The target is D,D-heptose 1,7-bisphosphate phosphatase from Gammaproteobacteria.

Target sequence: MAMETPPVILLDRDGVLNEDRTDYVKSLAEWVWLPGVREALARLHGAGVRVGVLTNQSCVNKGILAPETLEAIHGRMREEAAAAGGRIDAVFHCPHVDANRCDCRKPLPGLIRQAAVHFGRDPGEMPFVGDAARDLEAAAAAGAPPVLVRTGKGGATEAGALPAGTVVHDDLAAFVAALLGPAREEAAC

Starting nanobody, numbered sequentially along the chain: DVQLVESGGGLVQAGGSLRVSCAASGRPLWNYIIGWFRQAPGKEREFVAAIIWAVAKTYYADSVKGRFTISRDSAKNTVYLQMNSLKPEDTAVYYCAAVRWGGLLEGFTEDEYDYWGQGTQVTVSS

Predicted structure:
């Protein structure tokens, strides 16, 4: 039988998993999960889909956030996903500003390429879910399937030009439902 | 890699309906876009419709919107093109084509698709 689901899904952090902040997420207290995300991660884990998180975090090189504080935030993120029955298998971040001229800051595809090496998968096997034009551009540049969610900046992003083949969903849970079918309505009560 | 076989072509009167099928094999289809193109005699091959397998998202050329429906059957690894309200100008060889979901650069043009079937003839008489 043919596999009907991706083996790996890549996710932007801010605006997809957690509330986006114009002043950055600088502490554990500033992390706020978006509704339905942890349940969606649990569904992905239950279906055997591995998850990588790809995030631009220029606040690190701007000196706003210590690298060890970012690591602590990501550690708590992974713990809270696990507590909900999900799993985040890996996290990749870019700490750079534009002046650093790196290859990993989205819209460049370097984070997707790092994930491809880590998971041992071709980028075309790893849809990338984001909320901003730079996420979709990174996906297109790497050959990864582009997915836009309307959370975070996604409504504004949808109003612009999207790469060919971009699919759009209201949030991560809606995309997961399109992949796996509607969430099973267990007997309430 | 991906093998595509079209079927279901034939002769139909204007205003009639016909369904063509594209059976796919060789690889799992979840990360493919399966599309239909058509080529009338003396003309370039043109886009008709496409579906992203994983999420069943569909796209249509303006000339067929409202008349044609693309769909998929996961159990049979088959894509269908239901063609209603057929016109003589729909007469063409209809080709099934496939490309990776992340593989489109500019749009649904024939030079972006990697795998092609041999085609099935649809003839619409007036």
């Amino acid at each position: 039988m043919a596999m009907e689901t991706p083996p790996v899904i890549l996710l932007d952090r801010d605006g997809v998993l957690n509330e986006d902040r114009t002043d950055y997420v600088k502490s554990l207290a500033e992390w706020v999960w978006l509704p339905g995300v942890r349940e969606a991660l649990a569904r992905l884990h239950g279906a055997g889909v591995r998850v990588g998180v790809l995030t631009n975090q220029s606040c690190v090189n701007k000196g706003i956030l210590a690298p060890e504080t970012l690591e602590a935030i990501h550690g708590r993120m992974r713990e809270e996903a696990a507590a909900a029955g999900g799993r985040i298998d890996a996290v990749f971040h870019c700490p750079h500003v534009d002046a650093n001229r790196c290859d990993c800051r989205k819209p460049l595809p370097g984070l997707i390429r790092q994930a491809a090496v880590h998971f041992g998968r071709d980028p075309g096997e790893m849809p990338f879910v984001g909320d901003a034009a730079r996420d979709l551009e990174a996906a297109a540049a790497a050959g990864a399937p582009p997915v836009l969610v309307r959370t975070g900046k996604g409504g504004a992003t949808e109003a612009g030009a999207l790469p060919a083949g971009t699919v759009v969903h209201d949030d991560l849970a809606a995309f997961v439902a399109a992949l796996l079918g509607p969430a099973r309505e267990e007997a309430a009560c | 890699d991906v093998q595509l076989v079209e079927s279901g072509g034939g002769l139909v009167q204007a205003g009639g309906s016909l369904r063509v099928s594209c059976a796919a094999s060789g690889r799992p289809l979840w990360n493919y876009i399966i599309g239909w193109f058509r080529q009338a005699p003396g003309k370039e091959r043109e886009f008709v419709a496409a579906i992203i397998w994983a999420v069943a998202k569909t796209y249509y050329a303006d000339s067929v919107k409202g008349r044609f429906t693309i769909s998929r059957d996961s159990a049979k690894n088959t894509v269908y093109l239901q063609m209603n309200s057929l016109k003589p100008e729909d007469t063409a060889v209809y080709y099934c084509a496939a490309v990776r979901w992340g593989g489109l650069l500019e749009g649904f043009t024939e030079d972006e698709y990697d795998y092609w079937g041999q085609g099935t003839q649809v003839t619409v008489s007036s």

All structures and outcomes here come from computational prediction, and none reflects a measured affinity.

Candidate 1 makes p.Arg100Tyr and p.Gly107Ser in CDR3 of the starting nanobody, and the predicted loss is large. Binder Arg100 forms a salt bridge with target Asp122, which tyrosine cannot reproduce, while Gly107 only grazes target Ala164. The altered binder cannot be placed reliably, so the cause stays open. The starting design remains the template, the best design so far.

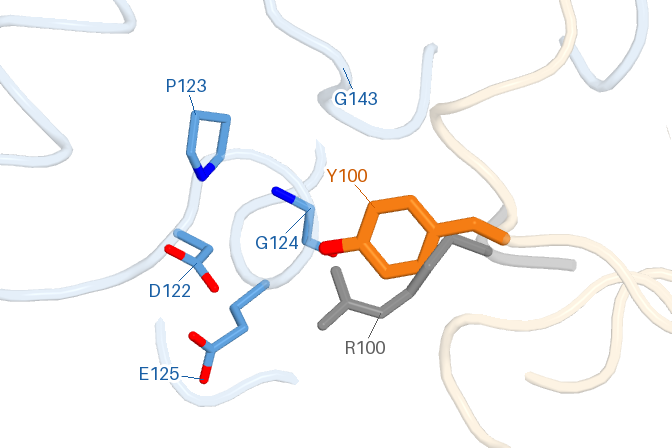
p.Arg100Tyr near target Asp122, Gly124 and Glu125, with the old side chain gray, the new one orange and target residues blue. Throughout, dashed lines are the polar contacts of just the one model drawn; only those that persist from model to model count as bonds in the text.

Candidate 2 combines p.Ile52Val in CDR2 with p.Gly103Gln in CDR3, and the modelled interface improves. Ile52 only brushes target Gly165 and Val167, whereas the shorter valine packs against Val167. Gln103 reaches lightly toward target Gly143, where glycine has no stable contact. Binder Tyr59 gains a hydrogen bond to the backbone of target Thr166, and binder Asn31 loses one to target Gly124. CDR2 may sit more snugly, but neither substitution is isolated. Both enter the template.

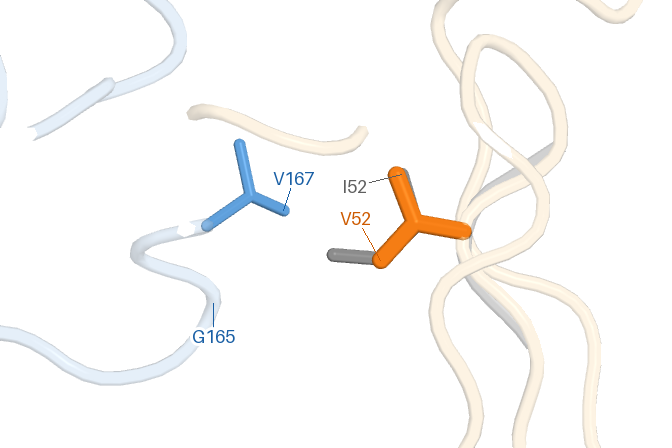
p.Ile52Val beside target Gly165 and Val167.

Candidate 3, with p.Arg27Phe in CDR1 and p.Trp101Val in CDR3, is predicted to impair binding severely, and is discarded. Arg27 hardly meets target Glu4, but Trp101 covers target Pro145, Val147 and Val167 and hydrogen-bonds to the Gly165 backbone. Valine has neither the indole's broad face nor its donor. That is the likelier cause, although no reliable pose emerges to confirm it.

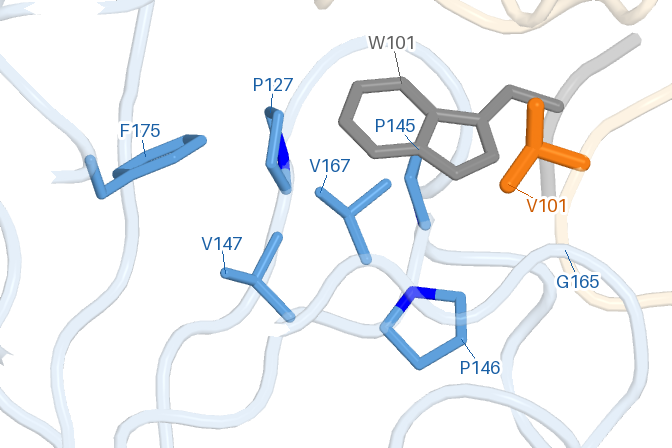
p.Trp101Val among target Pro145, Val147, Gly165 and Val167.

Candidate 4 carries p.Leu104Gln and p.Glu106Asp, both in CDR3, for a predicted loss. Leu104 packs against target Ala164; glutamine moves to target Ala140, packing there and bonding to its backbone. Either acid at 106 just skims Ala164, and binder Trp101 adds contact with target Pro127. The new hydrogen bond may not repay the lost nonpolar contact. The template stands.

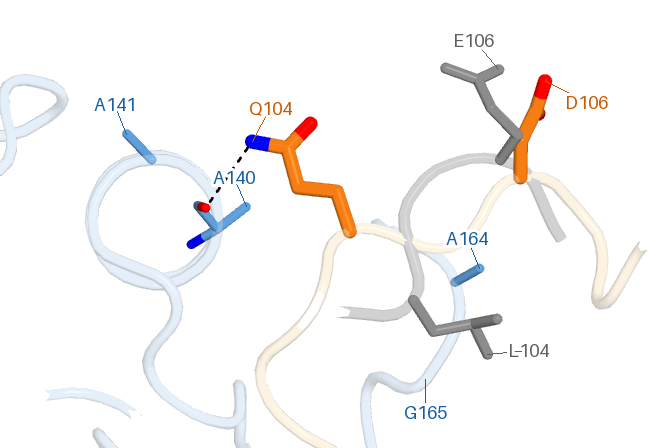
p.Leu104Gln and p.Glu106Asp near target Ala140 and Ala164.

Candidate 5 introduces p.Tyr59Ala in CDR2 and p.Leu105Phe in CDR3, leaving the modelled interface about level. Alanine gives up the hydrogen bond to target Thr166, and phenylalanine touches target Ala164 as lightly as leucine does. Binder Lys57 gains a bond to the target Val168 backbone and binder Trp101 meets target Pro127, perhaps compensating. Neither substitution is kept.

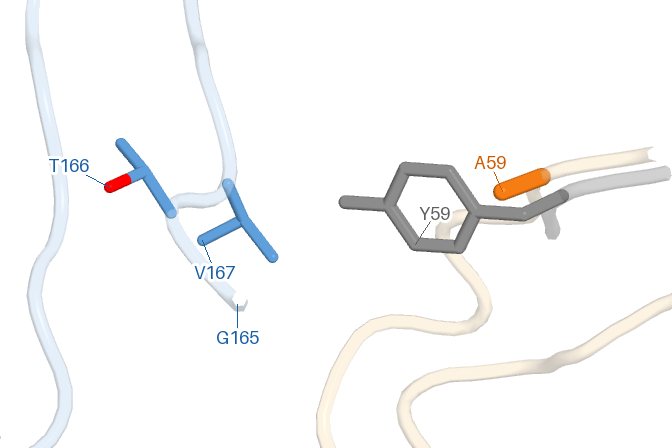
p.Tyr59Ala beside target Gly165, Thr166 and Val167.

Candidate 6 pairs p.Ile34Val in CDR1 with p.Lys57Glu in CDR2, and predicted binding is essentially unchanged. Position 34 makes no lasting target contact either way. Glutamate lies against target Val167 just as lysine does, suggesting that this contact uses the side chain's carbons rather than its charge. The template stays.

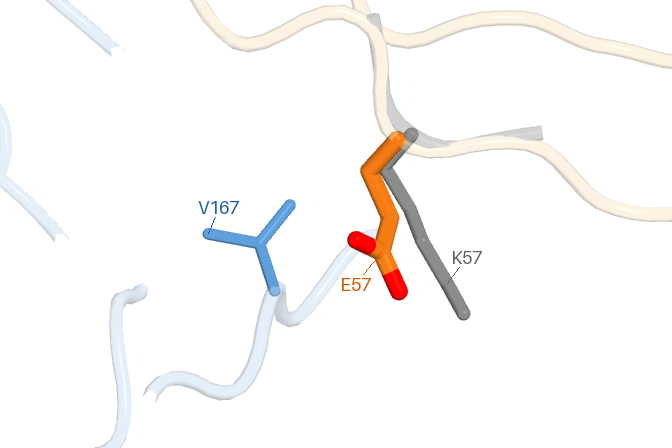
p.Lys57Glu against target Val167.

Candidate 7 makes p.Lys57Thr in CDR2 and p.Glu106Asn in CDR3, giving a predicted gain. Threonine keeps the packing on target Val167, and asparagine keeps the faint contact with target Ala164. Two long, charged side chains become shorter and neutral, but the unchanged contacts do not explain the result. Both substitutions join the template.

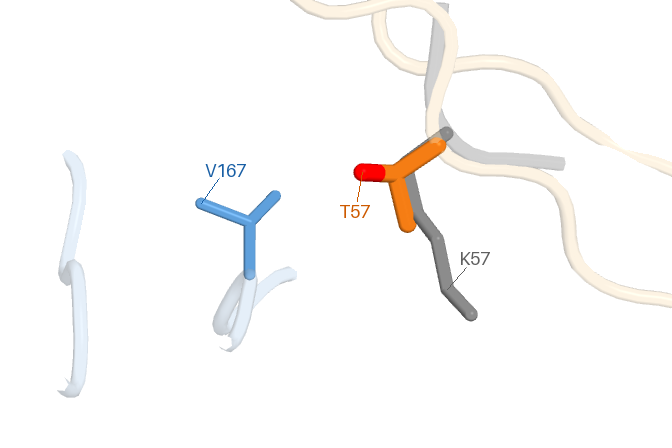
p.Lys57Thr against target Val167.

With p.Val55Gly in CDR2 and p.Leu104Ile in CDR3, candidate 8 deteriorates sharply in the model and is dropped. Val55 fills a hydrophobic patch formed by target Val167, Phe175, Ala178 and Leu179; glycine leaves only a backbone hydrogen bond to target His169. Ile104 still packs on target Ala164, so the vacated patch is the more plausible cause. New contacts from binder Trp30 to the target Thr5 backbone and from binder Trp101 to target Pro127 do not offset it.

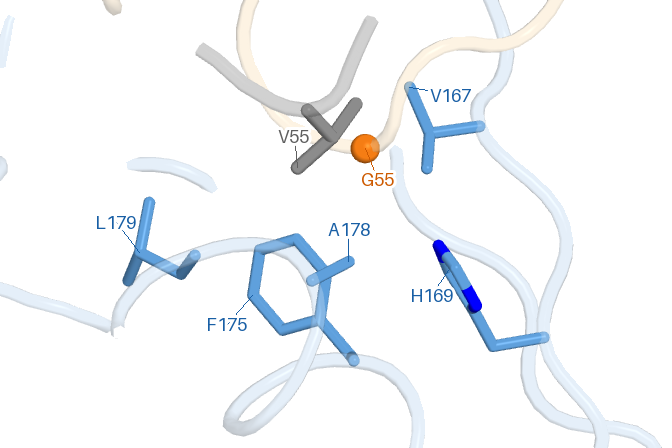
p.Val55Gly among target Val167, His169, Phe175, Ala178 and Leu179.

Candidate 9 alters CDR1 with p.Pro28Lys and p.Leu29Val, and the prediction hardly moves. Neither original residue holds a steady contact in the template. Lys28 forms a salt bridge with target Glu125 but also approaches the like-charged target Arg121, while Val29 brushes target Glu4. Binder Arg100 loses its bridge to target Asp122, and binder Trp101 adds target Pro127. These effects may cancel, and the template is retained.

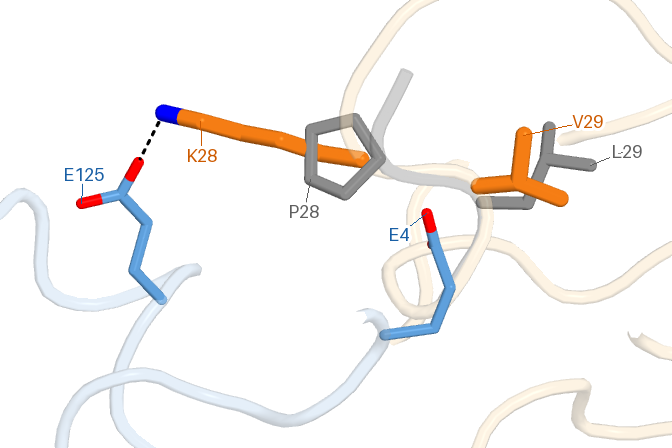
p.Pro28Lys and p.Leu29Val near target Glu4 and Glu125.

Candidate 10, carrying p.Arg27Lys in CDR1 and p.Gly107Tyr in CDR3, is predicted to impair binding. Neither residue at 27 engages the target steadily. Tyr107 loses glycine's slight contact with target Ala164, while binder Trp101 gains packing on target Gly165. The contacts explain little, though glycine may allow a loop shape that larger residues resist. The pair is set aside.

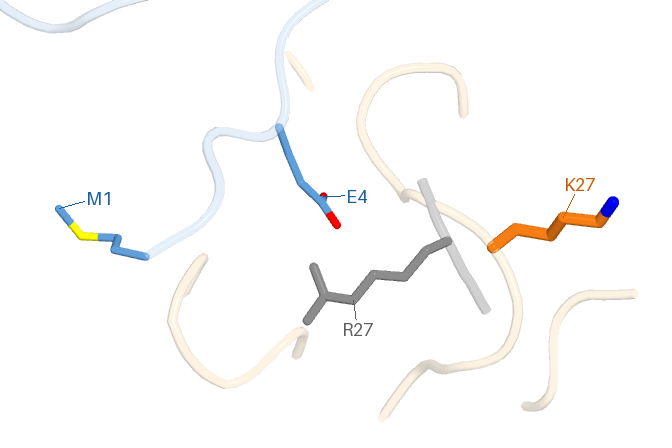
p.Arg27Lys near target Met1 and Glu4.

Candidate 11 has p.Thr57Val in CDR2 and p.Arg100Met in CDR3, with no appreciable predicted change. Valine, similar in shape to threonine, preserves the packing on target Val167. Methionine loses the salt bridge to target Asp122 and finds no replacement, so that bridge appears dispensable, at least alongside Val57. The template is unchanged.

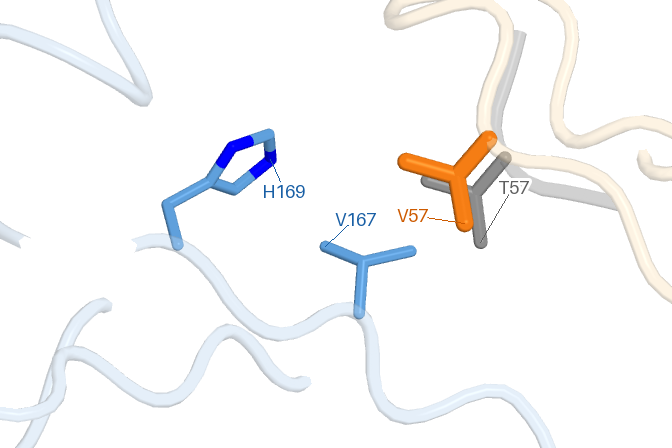
p.Thr57Val near target Val167 and His169.

Candidate 12 places p.Val55Gly and p.Thr57Ser in CDR2, and a large predicted loss follows. Gly55 again trades the hydrophobic patch for a backbone bond to target His169. Ser57 still meets target Val167 and adds a bond to the Val168 backbone, while binder Val52 and Tyr59 gain packing on target Gly165, and binder Trp101 on target Pro127. Two steep losses now share Gly55, strengthening the inference that the patch needs a nonpolar side chain. Neither substitution advances.

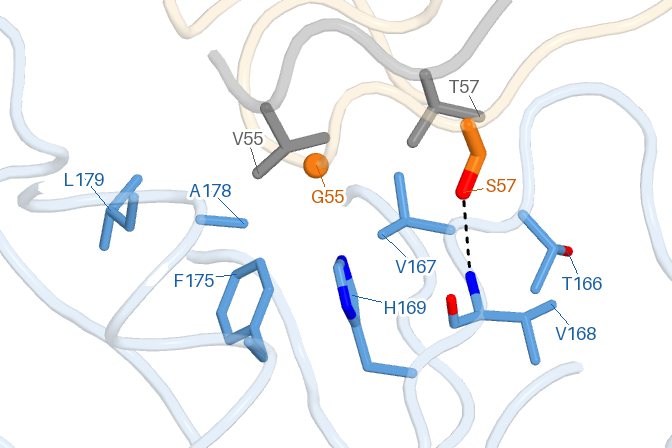
p.Val55Gly and p.Thr57Ser near target Val167, Val168, His169, Phe175 and Leu179.

For candidate 13, p.Leu29Phe in CDR1 and p.Leu105Val in CDR3, the modelled interface holds steady. Position 29 still lacks a stable target contact. Leu105 grazes target Ala140 and Ala164, and valine only the latter, while binder Asn31 regains its bond to the target Gly124 backbone. Both positions seem peripheral, and the template stays.

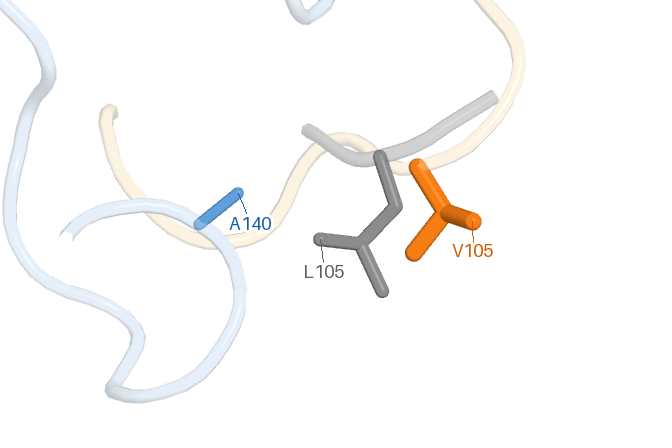
p.Leu105Val near target Ala140.

Candidate 14 combines the reversion p.Val52Ile in CDR2 with p.Leu105Arg in CDR3, and predicted binding is much the same. Isoleucine returns to light contact with target Gly165 and Val167, and arginine merely skims target Ala164. This cautions against crediting Val52 alone for the gain in candidate 2. The template keeps Val52 and Leu105.

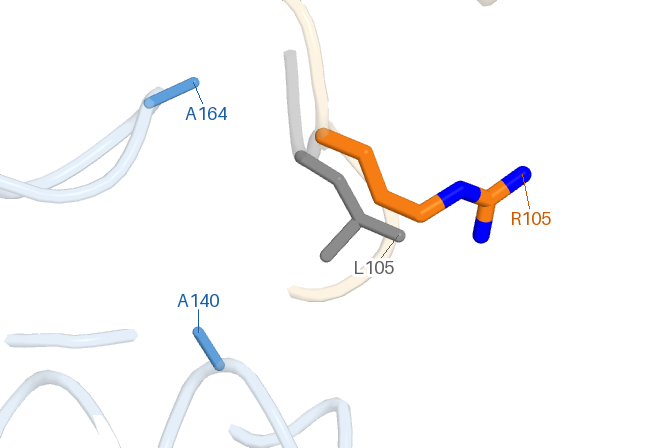
p.Leu105Arg near target Ala140 and Ala164.

Candidate 15 brings p.Ala54Tyr in CDR2 and p.Arg100Ser in CDR3, and the modelled interface deteriorates greatly. Ala54 sits lightly against target Ala178 and Leu179. Tyrosine packs on target Glu4, Thr5, Pro6 and Leu179 and bonds to the Thr5 backbone, but binder Trp30 loses its packing on target Thr5 and Pro127. Ser100 forfeits the salt bridge. Although binder Asn31 and Trp101 gain contacts with target Gly124 and Pro127 respectively, the new ring may be crowding Trp30. Both substitutions are rejected.

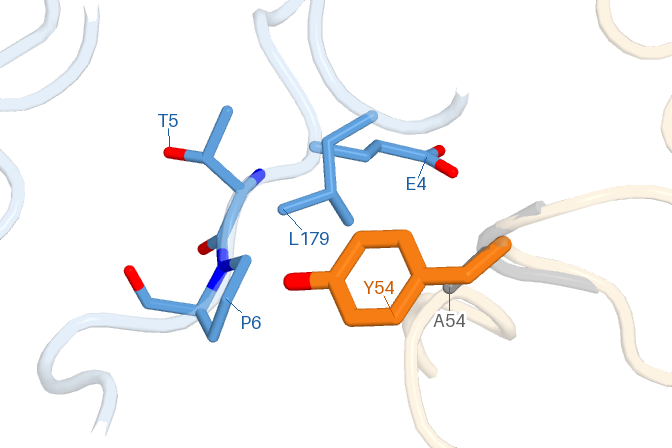
p.Ala54Tyr against target Glu4, Thr5, Pro6 and Leu179.

Candidate 16, with p.Ala54Ser in CDR2 and p.Arg100Lys in CDR3, yields a predicted loss. Serine keeps alanine's faint contacts but brings a hydroxyl toward nonpolar target Ala178 and Leu179. Lysine, though positive, does not hold target Asp122. Since Met100 is tolerated without that bridge, its absence is probably not the whole explanation. The template stands.

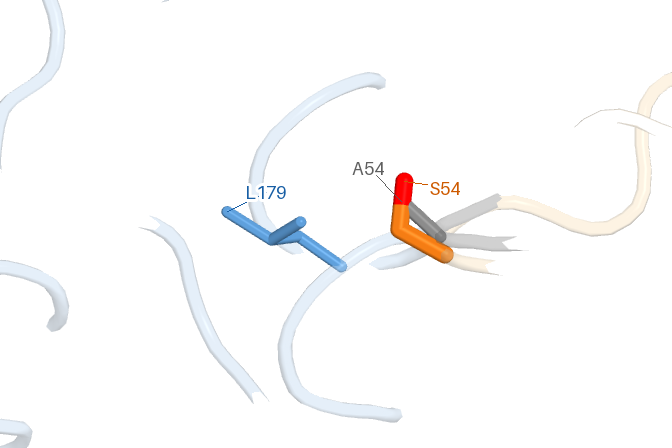
p.Ala54Ser beside target Leu179.

Candidate 17 makes p.Pro28Asn in CDR1 and p.Leu105Lys in CDR3, and is predicted to improve binding. Asn28 lightly touches target Met3, where proline has no steady contact. Lys105 still grazes target Ala164 but leaves Ala140. Binder Trp30 gains a hydrogen bond to the target Thr5 backbone, possibly because CDR1 adjusts once the rigid proline is gone, though the two substitutions cannot be separated. Both enter the template.

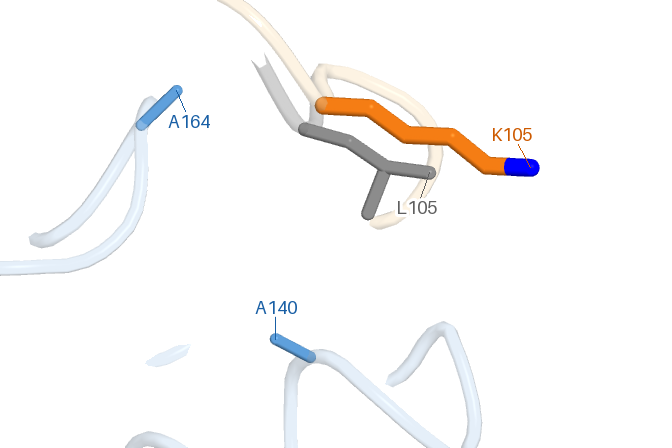
p.Leu105Lys near target Ala140 and Ala164.

Candidate 17 is the best design overall, with a confidently modelled interface and a large predicted gain over the start. It carries p.Pro28Asn, p.Ile52Val, p.Lys57Thr, p.Gly103Gln, p.Leu105Lys and p.Glu106Asn.

Final sequence: DVQLVESGGGLVQAGGSLRVSCAASGRNLWNYIIGWFRQAPGKEREFVAAIVWAVATTYYADSVKGRFTISRDSAKNTVYLQMNSLKPEDTAVYYCAAVRWGQLKNGFTEDEYDYWGQGTQVTVSS

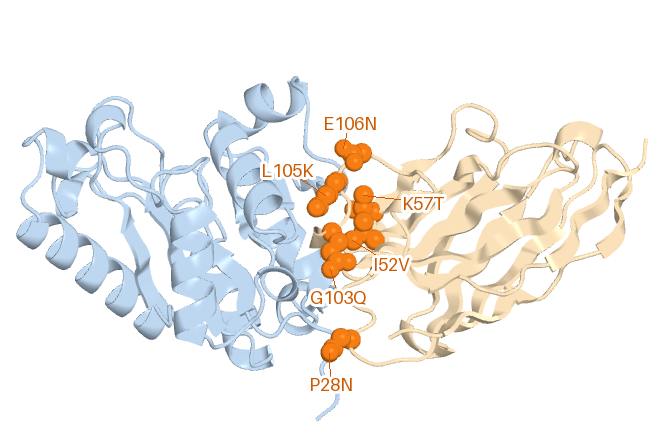
The final complex, with the target pale blue, the binder pale orange and side chains that differ from the start as orange spheres.

The predictions favor a binder that covers this target's nonpolar surfaces and hydrogen-bonds to the backbone beside them. Binder Trp30 supplies a broad ring across target Glu4 to Pro7, Glu125 and Pro127, with a bond to Thr5. Binder Trp101 does the same across target Pro127, Pro145, Val147 and Val167, with a bond to Gly165. Binder position 55 suits a compact hydrophobic side chain against target Val167, Phe175, Ala178 and Leu179.

Around these anchors, the models favor small, uncharged side chains at binder 52 and 57 against target Val167, alanine at 54, leucine at 104 against target Ala164, and glycine at 107. The polar contacts from binder Tyr59 to target Thr166 and binder Arg100 to target Asp122 appear secondary, and binder positions 28, 29 and 105 accept varied residues.

Although every substitution is tested in a pair, the predictions argue against shrinking binder Val55 or Trp101, enlarging Ala54 or Gly107, replacing Arg100 with tyrosine, serine or lysine, and giving up nonpolar packing for an extra hydrogen bond.